# Designing an antibody Fv against a Chitinimonas antitoxin

The target is an antitoxin Xre/MbcA/ParS toxin-binding domain-containing protein from Chitinimonas.

Target sequence: MDESNHEEALTLPLLAYAAKVLGSEDKARAWLESHNAVLGGKPVDVAAGVDGESRVRAVLLKIEHGMSV

Starting Fv, with the heavy chain (HC) and light chain (LC) each numbered sequentially: VH: EVKLVESGGGLVKPGGSLKLSCAASGFTFSDYDMSWVRQSPEKRLEWVAEVHYSGKYTYYPDTVTGRFTISRDNAKNILYLEMSSLRSEDTAMYYCTRDLIQLGVPVGLEYWGQGTLVTVSA VL: DILLTQSPASLSASVGETVTITCRASENIKKRLAWYQQKQGKSPQLLVYNADNLAEGVPSRFSGSGSDTQFSLKINTLQPEDFGTYYCQHNSGDIRTFGGGTKLEIK

Backbone model:
Amino acid sequence: MDESNHEEALTLPLLAYAAKVLGSEDKARAWLESHNAVLGGKPVDVAAGVDGESRVRAVLLKIEHGMSV
Amino acid sequence: EVKLVESGGGLVKPGGSLKLSCAASGFTFSDYDMSWVRQSPEKRLEWVAEVHYSGKYTYYPDTVTGRFTISRDNAKNILYLEMSSLRSEDTAMYYCTRDLIQLGVPVGLEYWGQGTLVTVSA
Amino acid sequence: DILLTQSPASLSASVGETVTITCRASENIKKRLAWYQQKQGKSPQLLVYNADNLAEGVPSRFSGSGSDTQFSLKINTLQPEDFGTYYCQHNSGDIRTFGGGTKLEIK
């Protein structure tokens, strides 16, 4: 009924959300450990920084909804 | 210019083994995920292996799991496919391919080599 | 495994015509579909990724559309170099599967 009914992008643990978006835990781990040009580093490292997890989740949300480049 | 050149194909008996190579040039090989795709005599395409740019992660369909092993040598810019327990249905043209990556996700097979033929026949 | 069904299996058309080829997925793959062209005696070439994005260098007479389970490739004003076989492929999950192909022949 409010923000708590947000998409899985905001509430799932990051690995679980990445696995949902990318199709498996193996794909998710590979993605999180790979340099990502948009994020300027590995998502796992970016996520540990200030506001970093929300930046990583935003990229995953964009992938989930079929972003244009 | 991106170039992918496959080699190592040939005639092999059922139950045999073969190792394919793909020499890559014209790009930074260690930045890209790579795949092998085969095309049967009936012209059906089948993706058969993928390896992460680091070499750490590999993926296979059930049709080849346990029999095929993809690997890469990033120092030499070579992609490999080791095939064992070969059967007649493995007869195909084998293509080396480079993934197109968007936001860290493979979205298509952007470059293809010219292929190397594997024939499995008694 | 996700099954991709292409239709038609083959078609004939004349230079200058506009054609549409379809690909149906057995489950929702969102927009994770690519299209390839294979000319006789050549390797496949990527035309479209993410359902509707043209790969670099692909002429604008090609366009992709669709999402979820229904996808189309449209070729406006066919040119002589457009004849060949077209394949769809999904990139959803660990497994990547091709459709059976659509052969486009000159009438």

All structures and changes in binding are computed rather than measured, and reflect how a structure prediction model rates each variant's interface.

## CDR-L1 and CDR-H3

The first mutant carries LC R32L, replacing an arginine that hydrogen bonds to the backbone of target Val21. The predicted effect is neutral, so the starting Fv remains the working design. Leu32 only grazes target Met67, while LC Lys30 and Asn50 gain contacts with target Glu64 and Met67, respectively. These may offset the lost bond.

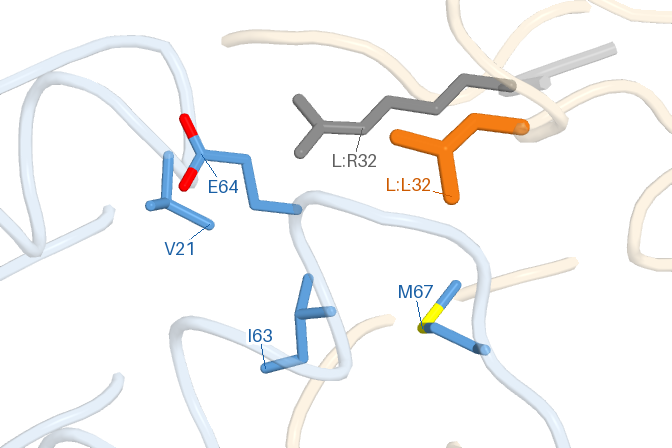
LC R32L near target Val21, Ile63, Glu64 and Met67, with the old side chain in gray, the new one in orange and the target residues in blue. These views use one predicted model apiece and draw its polar contacts as dashes; the text counts only contacts that most of the models share.

HC Q102W replaces a glutamine that lightly brushes target Met67 and Val69. The substitution is predicted to strengthen binding and enters the working design. Trp102 lies against target Lys62, Ile63, Gly66 and Met67, where a helix gives way to a loop. Its broad ring probably covers this largely nonpolar surface better than a polar amide can.

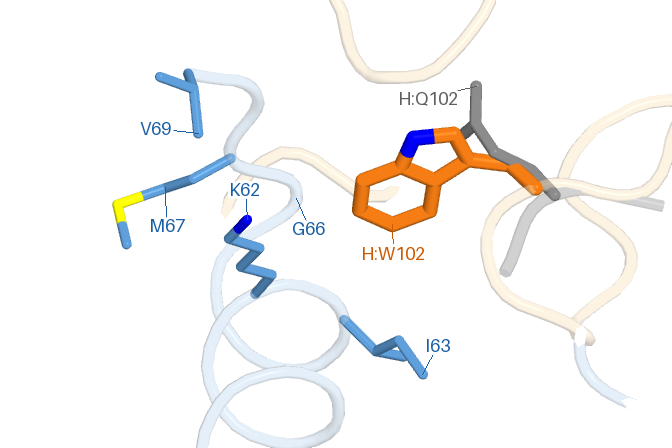
HC Q102W beside target Lys62, Ile63, Gly66, Met67 and Val69.

The next mutant combines HC E50D, L103G and V105I. Glu50 forms a salt bridge with target Lys27, and Val105 touches target Ile63. Leu103 hydrogen bonds through its backbone to target Trp31 and Asn36, and its side chain sits among target Val38, Val59, Lys62 and Ile63. By the model, this mutant is far less likely to bind, and it is discarded. The shorter Asp50 loses the salt bridge, and Gly103 keeps the backbone bonds but none of the packing. Ile105 still meets target Ile63. Either loss could contribute.

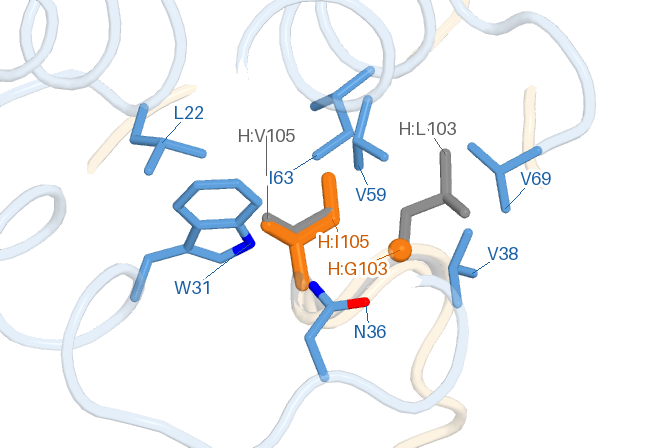
HC L103G and V105I among target Leu22, Trp31, Asn36, Val38, Val59 and Ile63.

HC L103V alters only that leucine, with its backbone bonds and mostly hydrophobic neighbors. The predicted effect is strongly negative, so leucine stays. Val103 retains target Trp31, Val38 and Ile63 but loses Asn36, Val59 and Lys62. Hydrophobicity alone seems insufficient: valine is shorter and branches nearer the backbone, so it probably cannot fill the same space.

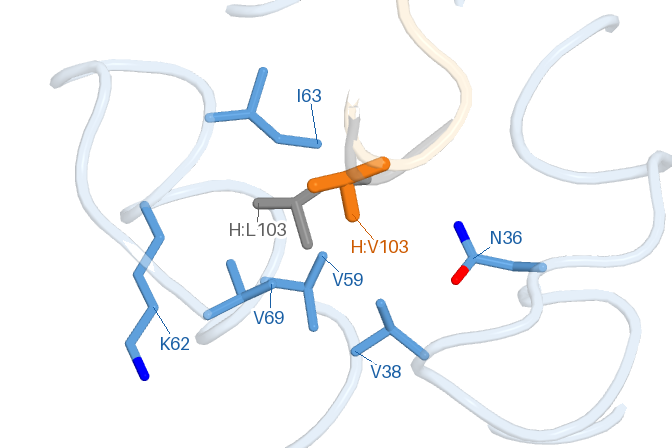
HC L103V with target Asn36, Val38, Val59, Lys62 and Ile63.

## CDR-H3 and the loops around it

HC Y53H, LC R32F and LC D94S are made together. In the working design, Tyr53 rests on target Ser34, Arg32 now only skims target Val21 and Ile63, and Asp94 hydrogen bonds to target Ser24. This mutant is more likely to bind, by the model, and all three substitutions are carried forward.

His53 makes little contact with target Ser34, Phe32 settles against target Ile63, and Ser94 preserves the bond to target Ser24. Elsewhere, LC Lys30 bonds to the backbone of target Lys20, LC Gly93 forms a backbone-to-backbone hydrogen bond with target Leu22, and HC Val105 also reaches Leu22. LC Lys31 loses its packing against target Gly66. A closer fit along the target's Lys20 to Leu22 stretch may explain the gain, but no single substitution can take the credit.

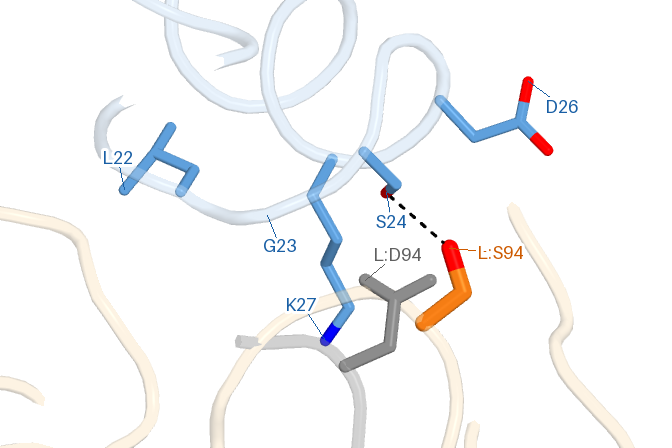
LC D94S near target Leu22, Gly23, Ser24, Asp26 and Lys27.

HC W102G removes the ring that now covers target Ile63, Gly66 and Met67. It is predicted to weaken binding greatly, and tryptophan is retained. Gly102 has only a faint contact with target Val69, and the LC bonds to target Lys20 and Leu22 disappear too. The ring may therefore both bury surface and steady the position of the whole Fv.

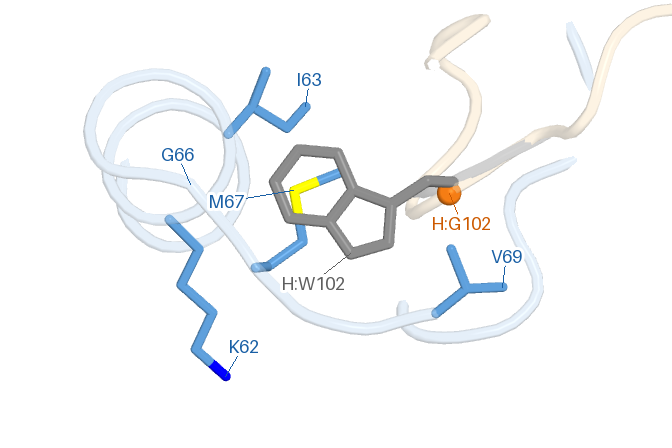
HC W102G beside target Lys62, Ile63, Gly66, Met67 and Val69.

## The light chain side of the interface

Another mutant combines LC K31H, G93S and S94F. Lys31 lies at the fringe of target His65 and Gly66, Gly93 bonds to the backbone of target Leu22, and Ser94 bonds to target Ser24. The predicted effect is negative, and none is kept. His31 bonds to the backbone of target Ile63 and contacts Gly66, while Phe94 leans on target Lys27. However, the hydrogen bonds to target Lys20, Leu22 and Ser24 are gone, and these losses appear to outweigh the new contacts.

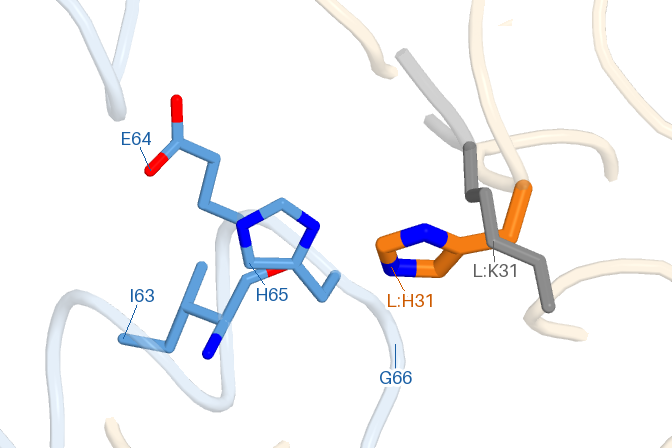
LC K31H next to target Ile63, Glu64, His65 and Gly66.

LC K30Y exchanges the lysine that bonds to the backbone of target Lys20 and touches Val21 and Glu64. The model finds this mutant much less likely to bind, so lysine remains. Tyr30 lies against target Glu64 and His65, but the LC loses its bonds to target Lys20, Leu22 and Ser24. A rigid ring probably cannot mimic lysine's flexible reach, and a positive charge may also be better suited to the neighborhood of acidic Glu64.

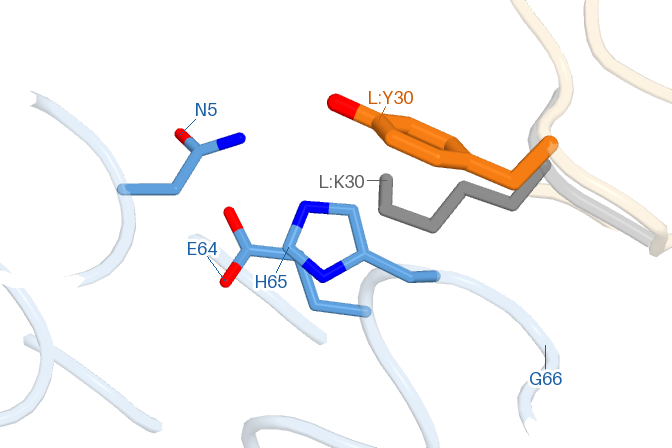
LC K30Y near target Asn5, Glu64, His65 and Gly66, with the old binder superimposed on the new pose.

LC G93V adds a branched side chain to the glycine whose backbone pairs with target Leu22. This is predicted to weaken binding and is set aside. Val93 scarcely contacts Leu22, and that backbone bond is lost along with those to target Lys20 and Ser24. Serine also lost the Leu22 bond, which suggests that this close approach depends on glycine's small size or backbone freedom.

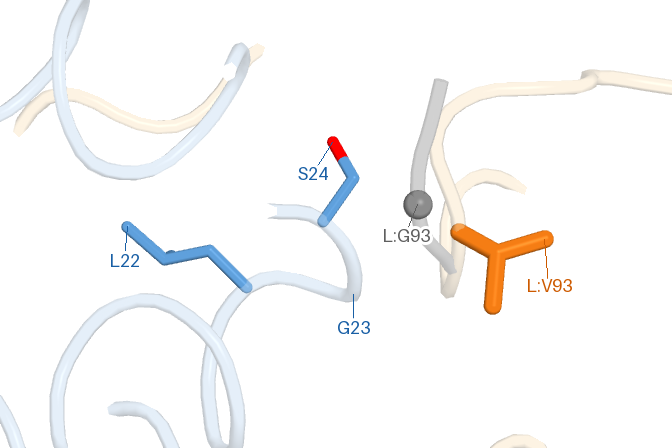
LC G93V beside target Leu22, Gly23 and Ser24.

## CDR-H2 and contacts across the interface

HC Y57F and V105F are next combined with LC F32S. Tyr57 rests on target Ala30 and hydrogen bonds to Glu33, Val105 contacts target Leu22 and Ile63, and Phe32 also meets Ile63. The predicted effect is sharply negative, and the working design is unchanged. Phe57 keeps the Ala30 contact but has no hydroxyl for Glu33. Phe105 retains valine's partners, whereas Ser32 makes no stable contact. The LC bonds to target Lys20, Leu22 and Ser24 vanish, and LC Lys30 ends up near the like charge of Lys20. Lost contacts and crowding by Phe105 are both plausible causes.

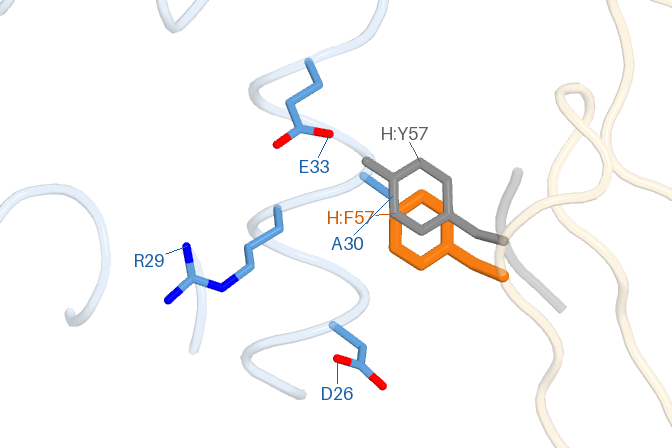
HC Y57F facing target Asp26, Arg29, Ala30 and Glu33.

A further mutant joins HC Y57H with LC K31L and G93R. Tyr57 engages target Ala30 and Glu33, Lys31 brushes target His65 and Gly66, and Gly93 pairs with target Leu22. Together the substitutions are predicted to weaken binding severely, and they are dropped. His57 stays on target Ala30 without bonding to Glu33, and Arg93 finds no lasting partner. Leu31 contacts target Gly66 and HC Tyr59 gains a bond to target Asp26, but these apparently cannot repay the lost bonds to target Glu33, Leu22 and Lys20.

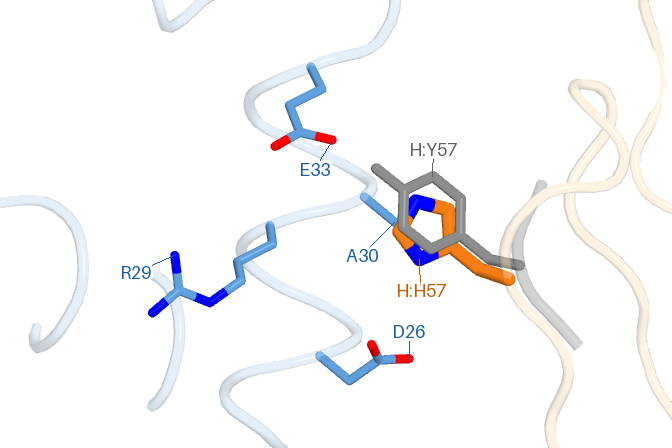
HC Y57H alongside target Asp26, Arg29, Ala30 and Glu33.

HC Y59E puts an acidic residue in place of a tyrosine that lies against target Lys27. The mutant is far less likely to bind, by the model, and tyrosine is kept. The model cannot place this Fv on the target reliably, so contacts offer no explanation. Loss of the ring and repulsion from target Asp26 are possibilities.

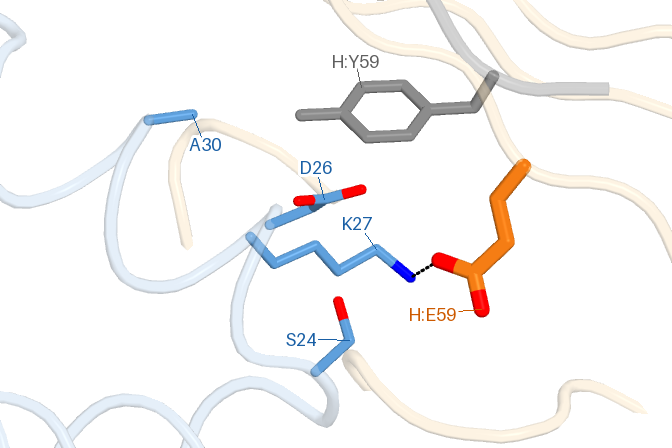
HC Y59E with target Ser24, Asp26, Lys27 and Ala30.

## CDR-L3 and CDR-H3

LC S92F enlarges a serine that only just reaches target Leu22 and Gly23. The predicted effect is positive, and Phe92 joins the working design. Its ring packs against both residues, and LC Lys30 gains a salt bridge with target Glu64. Because target Gly23 has no side chain, it probably leaves an open surface for the ring to cover without disturbing the neighboring LC Gly93 bond.

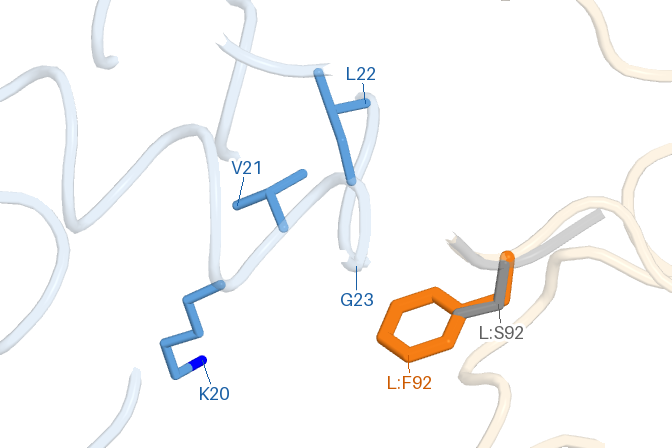
LC S92F near target Lys20, Val21, Leu22 and Gly23.

HC G108A adds a methyl group to a residue with no consistent target contact. Predicted binding is essentially unchanged, and glycine stays. Ala108 does not engage the target either. The salt bridge from HC Lys56 to target Glu33 is lost, which hints that it contributes little.

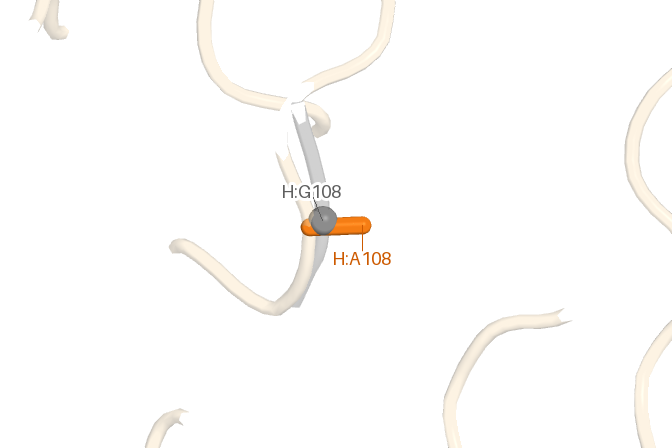
HC G108A, with no target residue close enough to be drawn.

HC W102S and G104V are made with LC F32L. Trp102 covers target Ile63, Gly66 and Met67, Gly104 grazes target Trp31 and Asn36, and Phe32 rests on target Ile63. The combination is predicted to weaken binding greatly and is not adopted. Ser102 and Leu32 make only glancing contacts, with target Ser68 and Val21 respectively. Val104 presses against target Trp31 and Asn36, but HC Leu103 loses target Asn36 and Val38. Removing both rings from Ile63 probably hurts, and Val104 may also displace its neighbor.

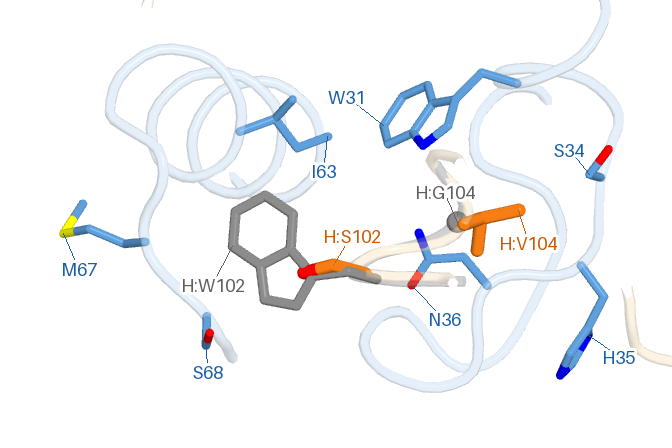
HC W102S and G104V among target Trp31, Asn36, Ile63, Met67 and Ser68.

HC D99E lengthens an aspartate that has no stable partner on the target. By the model, the mutant is about as likely to bind as the working design, which keeps Asp99. Glu99 also lacks a partner, probably explaining why this conservative substitution matters so little.

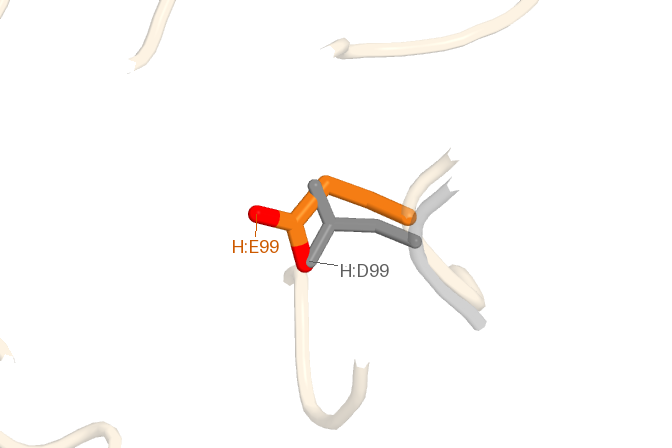
HC D99E, with no target residue near enough to show.

HC W102F places a smaller ring where tryptophan meets target Ile63, Gly66 and Met67. The predicted effect is negligible, so Trp102 remains. Phe102 contacts the same target residues, plus Ser68. Together with the glutamine and glycine results, this suggests that a broad nonpolar face matters more than any feature unique to tryptophan.

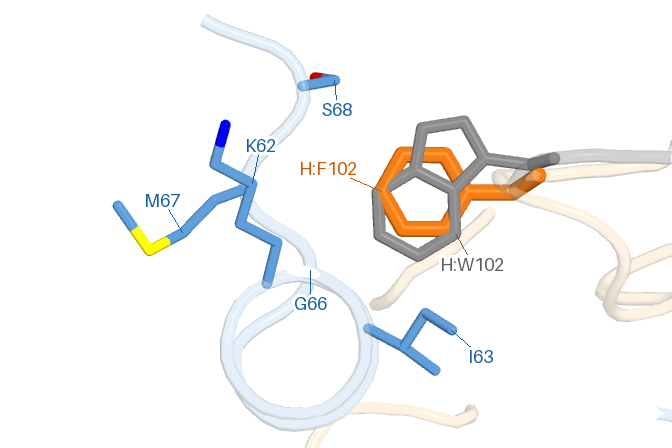
HC W102F beside target Lys62, Ile63, Gly66, Met67 and Ser68.

## The interface as a whole

The best design carries HC Y53H and Q102W with LC R32F, S92F and D94S. By the model, it is far more likely to bind than the starting Fv, and its interface is predicted with confidence.

Final sequences: VH: EVKLVESGGGLVKPGGSLKLSCAASGFTFSDYDMSWVRQSPEKRLEWVAEVHHSGKYTYYPDTVTGRFTISRDNAKNILYLEMSSLRSEDTAMYYCTRDLIWLGVPVGLEYWGQGTLVTVSA VL: DILLTQSPASLSASVGETVTITCRASENIKKFLAWYQQKQGKSPQLLVYNADNLAEGVPSRFSGSGSDTQFSLKINTLQPEDFGTYYCQHNFGSIRTFGGGTKLEIK

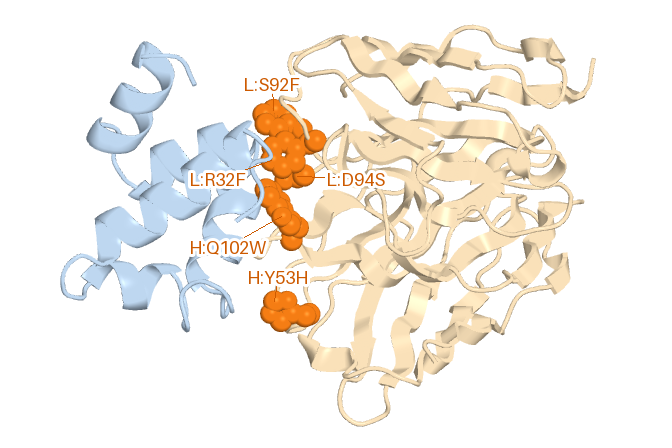
The final complex, with the target in pale blue, the Fv in pale orange and the side chains that differ from the start as orange spheres.

The predictions favor a hydrophobic cluster around target Ile63, built on an aromatic ring at HC 102 and leucine at HC 103. HC Val105 and LC Phe32 complete it, though their individual contributions are not isolated. Along target Lys20 to Ser24, the favored LC residues are lysine at 30, phenylalanine at 92, glycine at 93 and, less certainly, a small hydrogen-bonding residue at 94. Against the target helix bearing Lys27 and Glu33, the predictions support keeping HC Tyr59, while the evidence for HC Glu50 and Tyr57 comes only from combined mutants.

The model disfavors small side chains at HC 102 or 103, glutamate at HC 59, tyrosine at LC 30 and added bulk at LC 93. It tends to reward new nonpolar packing where the hydrogen bonds to the target's backbone Leu22 and to Ser24 can be preserved.